Designing a minibinder against the copper chaperone PCu(A)C

A methionine on an exposed strand edge marks this site on PCu(A)C, a copper chaperone from Burkholderiales, offering both a backbone to pair with and a nonpolar side chain to cover. All structures and outcomes here come from computation, not measurement.

Target sequence: MTRVLSRRALLALGAAFTLSAQAAEPLTVGAPWVRPAVAGQGATGAFMQLRAGPALRLIGARSPAAARVEIHEMKMDGEVMRMRAIPGLDLPAGQTVALQSGGYHLMLLKPFQPLKVGDTVPLTLVVQDAAMKRHEITVQAPVRQAPPGQAGAAKDEHGHHDHHGHGDHKH

Starting binder, 67 residues: EIIFMAKKFFDKVRELLDKGDKEAAKKLVKEKMASMSPEEREDFEKFMVGQPGEDFAEVYQEVIAEQ

Computed backbone of the complex, before any changes:
Amino acid sequence: MTRVLSRRALLALGAAFTLSAQAAEPLTVGAPWVRPAVAGQGATGAFMQLRAGPALRLIGARSPAAARVEIHEMKMDGEVMRMRAIPGLDLPAGQTVALQSGGYHLMLLKPFQPLKVGDTVPLTLVVQDAAMKRHEITVQAPVRQAPPGQAGAAKDEHGHHDHHGHGDHKH
Amino acid sequence: EIIFMAKKFFDKVRELLDKGDKEAAKKLVKEKMASMSPEEREDFEKFMVGQPGEDFAEVYQEVIAEQ
Repeated sequence: MTRVLSRRALLALGAAFTLSAQAAEPLTVGAPWVRPAVAGQGATGAFMQLRAGPALRLIGARSPAAARVEIHEMKMDGEVMRMRAIPGLDLPAGQTVALQSGGYHLMLLKPFQPLKVGDTVPLTLVVQDAAMKRHEITVQAPVRQAPPGQAGAAKDEHGHHDHHGHGDHKH
Repeated sequence: EIIFMAKKFFDKVRELLDKGDKEAAKKLVKEKMASMSPEEREDFEKFMVGQPGEDFAEVYQEVIAEQ
């Protein structure tokens, strides 16, 4: 009687370990940040580095801080600057795609409140893989005047670097 | 839809900011916006916050805050 109960308990423990191996994200988000938005401002930019393991397509984004998030392309066309919302952005396998001012970026439309330096904005990215499956990745983007790793014009820019930490690795 | 704006306006703002003349840059932005419809101002805002560098957005934010 007692021998049978011990054998079943050991098998149950073995199965639990196999379930814990599933955490890898297909997309790594690096250096996310959001421009400030003052009262009365109807749009602001969000920027980041996107590294896809497999080939992915960025097909959307959202944030609780704004009514809508769009993927935008800004580019020069002769003597004219051109901007448009795009339905998606290809993320080739193993490559880093920059979302940066003056290029591809996210636009937060109709922020619900002002966004001030020191705030943190959740951004949820929607990517689609080659099997047409959708994945959502949420990152926390600090509101900043400049990209992470810059202090603007206020401080000395010699070769002394004092940051060693990484952000969240799960992104 | 695609929206367009003349590059030379943004080049002029950049030139003033590179000289350190933020007040002239703000005045130029205010004057540009005064000539625009509400829809044109929405498009202009997207260009100002989408520009390379932090100083365009800062100028725009100061102009808006003074309205």

That methionine is M81, and names in this form always denote target residues, while binder residues go by position. The binder's strand pairs with M81 and M83, its third helix lies across M74, M83 and M107, and its fourth helix follows the loop from R35 to Q41. Each candidate modifies the working design, the best so far, beginning with the starting binder.

Candidate 1. The replacements are I to P at position 3, F to L at 10, E to L at 45 and G to D at 50. The old residues respectively pair with M83, touch M81, hydrogen-bond to G42 and A43, and bond to G102. Once these are made, the predicted interaction is severely undermined. Proline, lacking an amide hydrogen, loses the M83 pairing, and leucine 45 cannot keep the glutamate's bonds. Either may hurt, as may pushing aspartate's charge against M74 and H105.

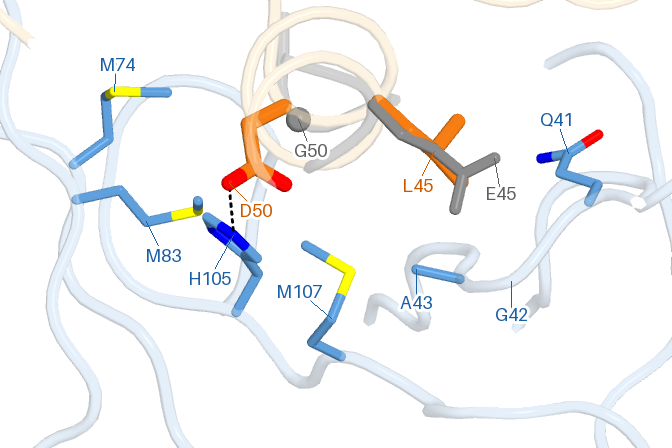
G to D at 50 and E to L at 45 near M74, H105 and Q41, with old side chains gray, new ones orange and target residues blue. Only one of the repeated predictions is pictured each time, with dashes for its possible hydrogen bonds; the discussion ignores those that don't recur across predictions.

Candidate 2. This combines F to Y at position 47, V to E at 49, G to D at 50 and P to I at 52. Phenylalanine sits among M74, M81 and M83, valine against T44 and M107, and the others beside G102. Predicted status: affinity greatly diminished. Tyrosine, glutamate and aspartate all add hydrogen bonds, but position 49 leaves M107 and position 52 leaves G102. Stripping water from polar groups near the methionines may cost more than those bonds repay.

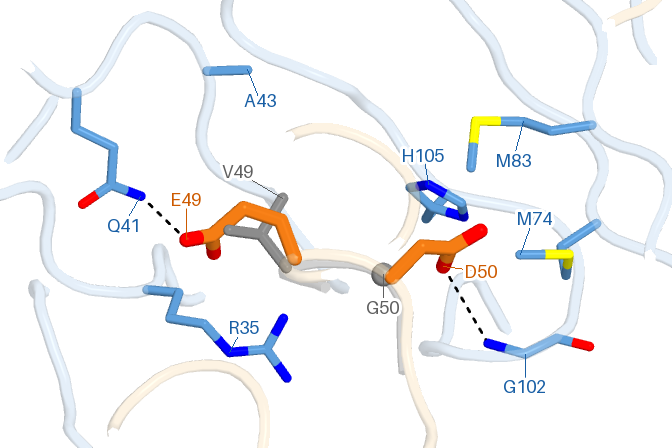
V to E at 49 and G to D at 50, with R35, Q41 and H105.

Candidate 3. Next come E to L at position 1, K to H at 46, Q to F at 51 and G to V at 53. Glutamate grazes the target, lysine touches M83 and M107, and the backbones at 51 and 53 bond to R35. With these installed, the model predicts an equivalent binder. Phenylalanine covers M74, M76 and M81, perhaps offsetting the loss of those backbone bonds.

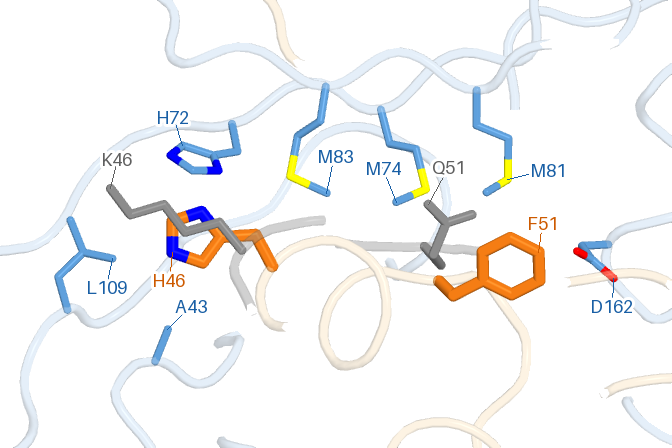
Q to F at 51 and K to H at 46, with M74, M81 and M83.

Candidate 4. E to L at position 54 replaces a fourth-helix residue that only brushes R35, Q145 and A146. If we introduce it, we see looser predicted binding. Leucine rests against Q145, but removes a negative charge near R35, which may matter even without steady contact.

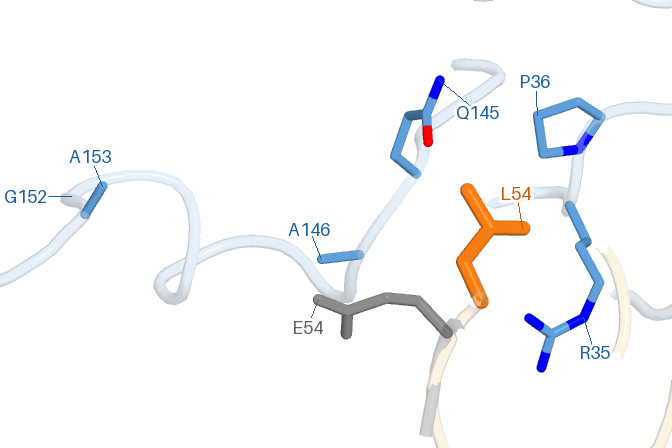
E to L at 54, with R35, Q145 and A146.

Candidate 5. Here we have E to K at position 1, F to Q at 10, E to H at 45 and G to M at 50. The originals lie by R84, M81, G42 and G102, respectively. For the modelled complex, this is a strongly affinity-reducing change. Histidine keeps the bonds to G42 and A43. Methionine reaches M74, H105, M107 and their neighbours, but the G102 bond disappears. Its bulk may prevent the helix from seating closely, though the other replacements could contribute.

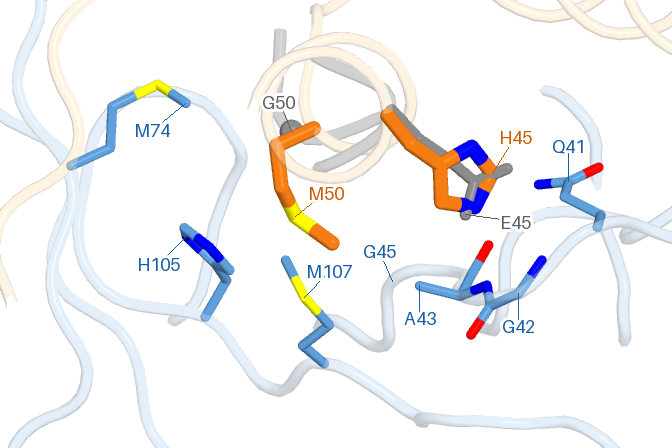
G to M at 50 and E to H at 45, with G42, M74 and H105.

Candidate 6. E to S at position 45 shortens a third-helix side chain that touches Q41 and bonds to the G42 and A43 backbone. As modelled, it appears to leave binding essentially unaffected. Serine merely grazes A43, suggesting that those bonds are dispensable, or that a new salt bridge from position 42 to K110 compensates.

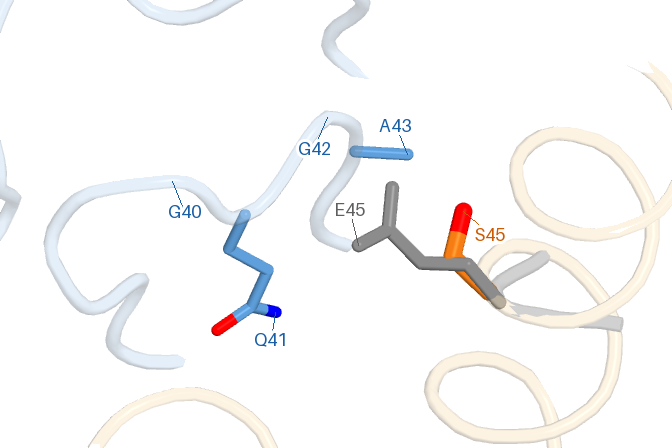
E to S at 45, with Q41, G42 and A43.

Candidate 7. G to D at position 50 comes with A to F at 57, Y to K at 60 and I to V at 64. The old residues meet G102, R35, Q41 and V38, respectively. Once these are made, the computed interaction is weakened. Aspartate bonds to H105 but again lies against methionines, while lysine largely gives up Q41. Both are plausible costs, despite phenylalanine's added reach to P36.

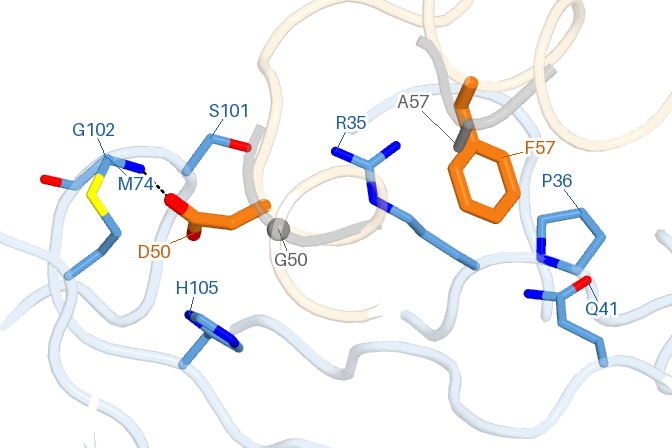
G to D at 50 and A to F at 57, with R35, P36 and H105.

Candidate 8. The replacements are F to Y at position 47, V to Y at 49, P to H at 52 and E to T at 54. The first two originals cover the methionine patch, proline touches G102, and glutamate lies near R35. Predicted status: affinity sharply diminished. Tyrosine 47 leaves M74, and tyrosine 49 trades T44 and M107 for Q41 and A43. Poorer seating of the third helix may outweigh threonine's new bond to Q145.

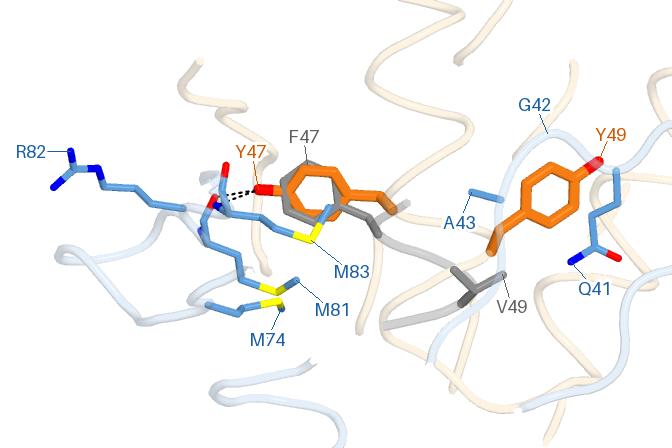
V to Y at 49 and F to Y at 47, with Q41, M81 and M83.

Candidate 9. I to T at position 3 alters a strand residue that both pairs with M83 and leans on it. With threonine installed, the binder is expected to prove equivalent. Pairing survives, and a side-chain bond to the M83 backbone replaces the packing. The backbone probably matters most here.

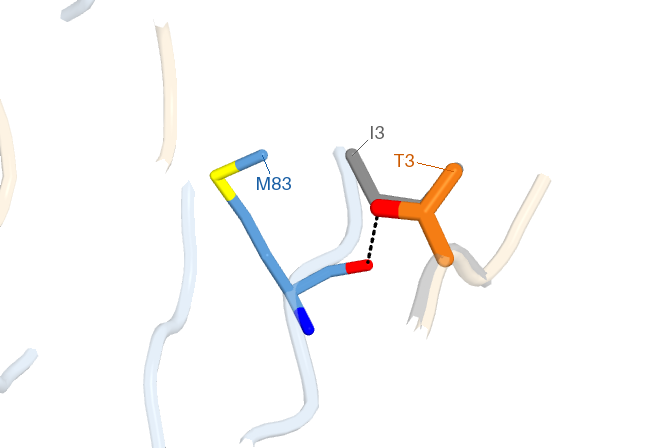
I to T at 3, with M83.

Candidate 10. Q to N at position 61 shortens a fourth-helix amide that bonds to the P36 backbone and touches V38. If we introduce it, we see tighter predicted binding. Asparagine keeps both contacts and adds a hydrogen bond to Q41, while position 54 settles against A146 and P147. The shorter amide seems to fit this loop better, and this becomes the working design.

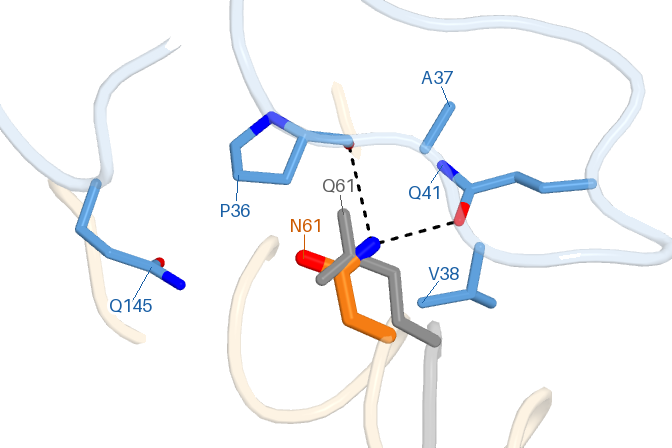
Q to N at 61, with P36, V38 and Q41.

Candidate 11. This brings E to D at position 1, V to A at 49, E to R at 54 and N to F at 61. Position 1 is peripheral, valine touches T44 and M107, glutamate 54 meets A146 and P147, and asparagine bonds to P36 and Q41. For the complex, the variant is predicted to reduce affinity greatly. Alanine keeps its partners, but phenylalanine loses the amide's bonds and position 45 slips off A43. Arginine makes little contact, possibly repelled by R35.

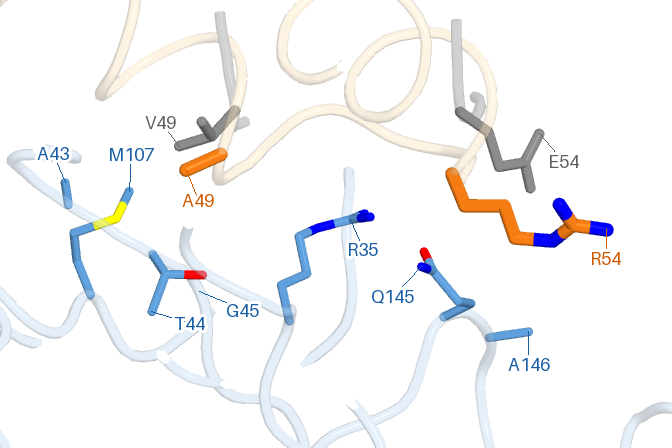
V to A at 49 and E to R at 54, with R35, T44 and M107.

Candidate 12. Next are E to L at position 42, K to Y at 46, P to L at 52 and E to D at 54. Lysine touches M107 and glutamate 54 meets A146 and P147, while the others contribute little contact. The modelled combination appears to leave binding about unchanged. Tyrosine extends to H72 and L109, leucine 52 reaches M81, and aspartate forms a salt bridge with R35. Lost backbone bonds at positions 50 and 51 may cancel these gains.

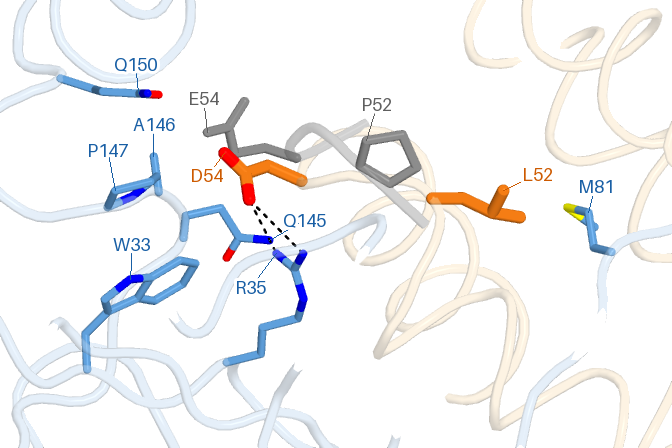
E to D at 54 and P to L at 52, with R35, M81 and A146.

Candidate 13. This combines A to G at position 6, E to A at 42, E to D at 45 and N to K at 61. The first two hardly engage the target, whereas the others bond to the loop around Q41. Once these are made, the predicted interaction is undermined. Aspartate holds only G42 and lysine only V38. Since serine is tolerated at 45, losing the asparagine seems a likelier cause, although glycine could also loosen the strand.

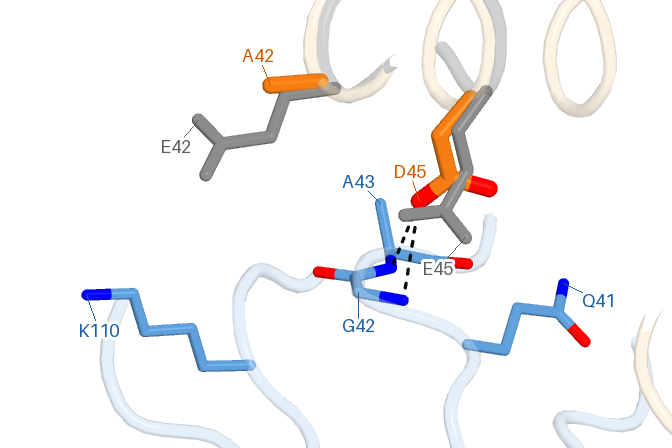
E to D at 45 and E to A at 42, with G42, A43 and K110.

Candidate 14. The replacements are I to V at position 3, F to Y at 4, K to L at 7 and Q to M at 51. Isoleucine pairs with M83, phenylalanine covers V80 and R82, lysine lies along M76, E79 and M81, and glutamine touches M81. Predicted status: affinity improved over the working design. Leucine, in the first helix, adds V80, methionine stays on M81, and strand pairing holds. Nonpolar side chains plausibly suit these surroundings better, but no single replacement can be credited. All four enter the working design.

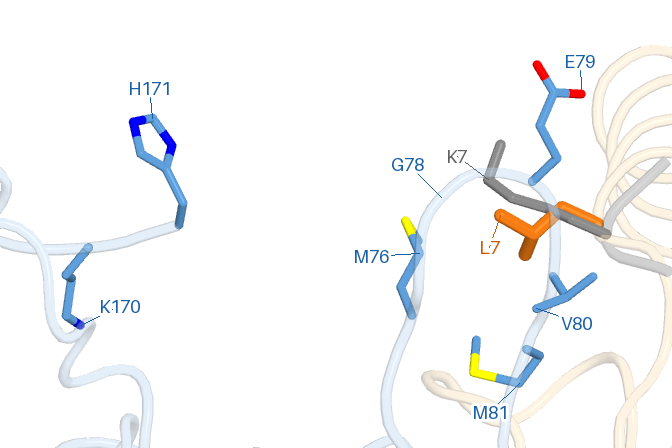
K to L at 7, with M76, E79, V80 and M81.

Candidate 15. E to Q at position 1 neutralizes a side chain that skims M83, R84 and A85. With it installed, we expect an equivalent binder. Glutamine is just as loosely engaged, so this chain end probably contributes little.

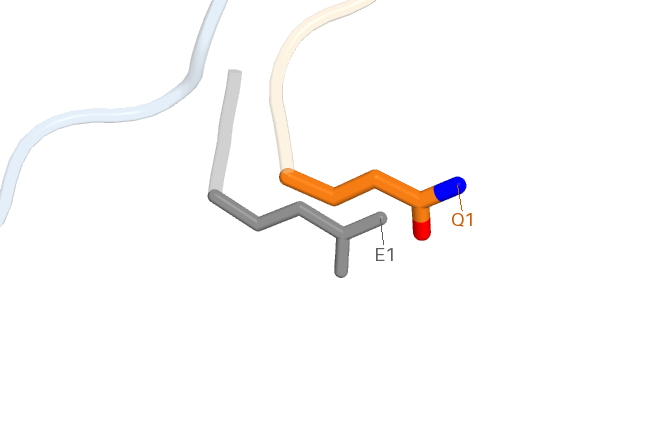
E to Q at 1, with no target residue near enough to draw.

Candidate 16. Here we have L to F at position 7, F to Y at 47, E to S at 54 and A to F at 57. The first two originals meet M81 and its neighbours, glutamate touches A146 and P147, and alanine touches R35. If we introduce these, the model shows looser binding. Position 7 loses V80, serine leaves P147, and tyrosine bonds to the M81 and M83 backbone. A buried hydroxyl or the missing charge could be responsible, but the contacts do not settle it.

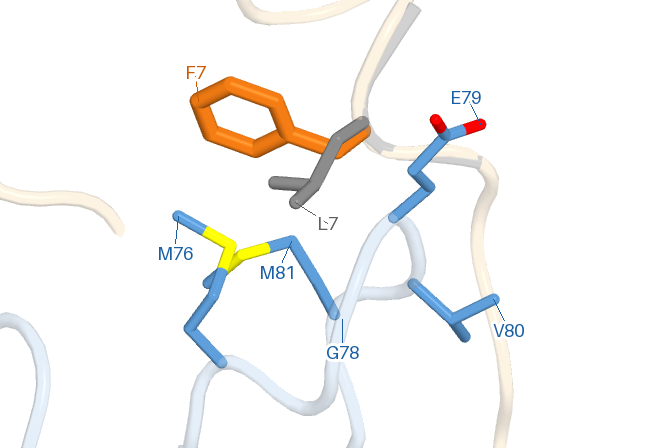
L to F at 7, with M76, V80 and M81.

The best design overall is candidate 14, which carries valine 3, tyrosine 4, leucine 7, methionine 51 and asparagine 61. It is predicted to bind better than the start, with a confidently modelled interface.

Final sequence: EIVYMALKFFDKVRELLDKGDKEAAKKLVKEKMASMSPEEREDFEKFMVGMPGEDFAEVYNEVIAEQ

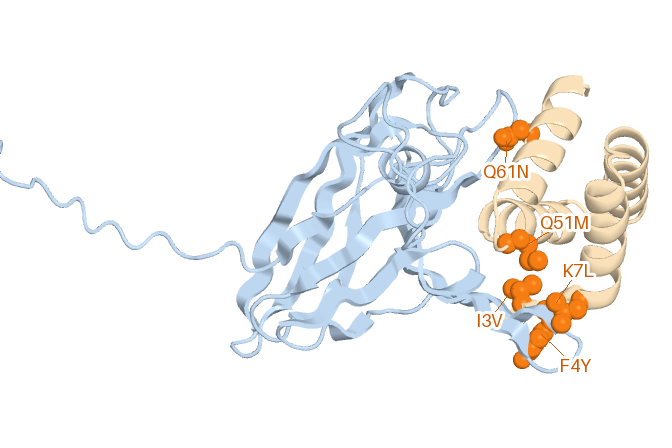
The final complex, with the target pale blue, the binder pale orange and side chains that differ from the start as orange spheres.

The predictions favor a binder whose backbone at positions 3, 5 and 7 pairs with M83, M81 and E79, and whose nonpolar side chains cover the methionine patch: leucine at 7, phenylalanine at 47, valine at 49 and methionine at 51. They also favor glycine at 50 against G102, an acidic residue at 54 near R35, and a short amide at 61 reaching Q41. Positions 1 and 45 allow some freedom.

They argue against leucine at 54 and, on evidence from combined replacements only, against proline at 3, tyrosine at 47, charged or bulky residues at 49 and 50, and loss of the amide at 61. Extra contacts alone bring no assured predicted gain, especially where backbone hydrogen bonds are given up.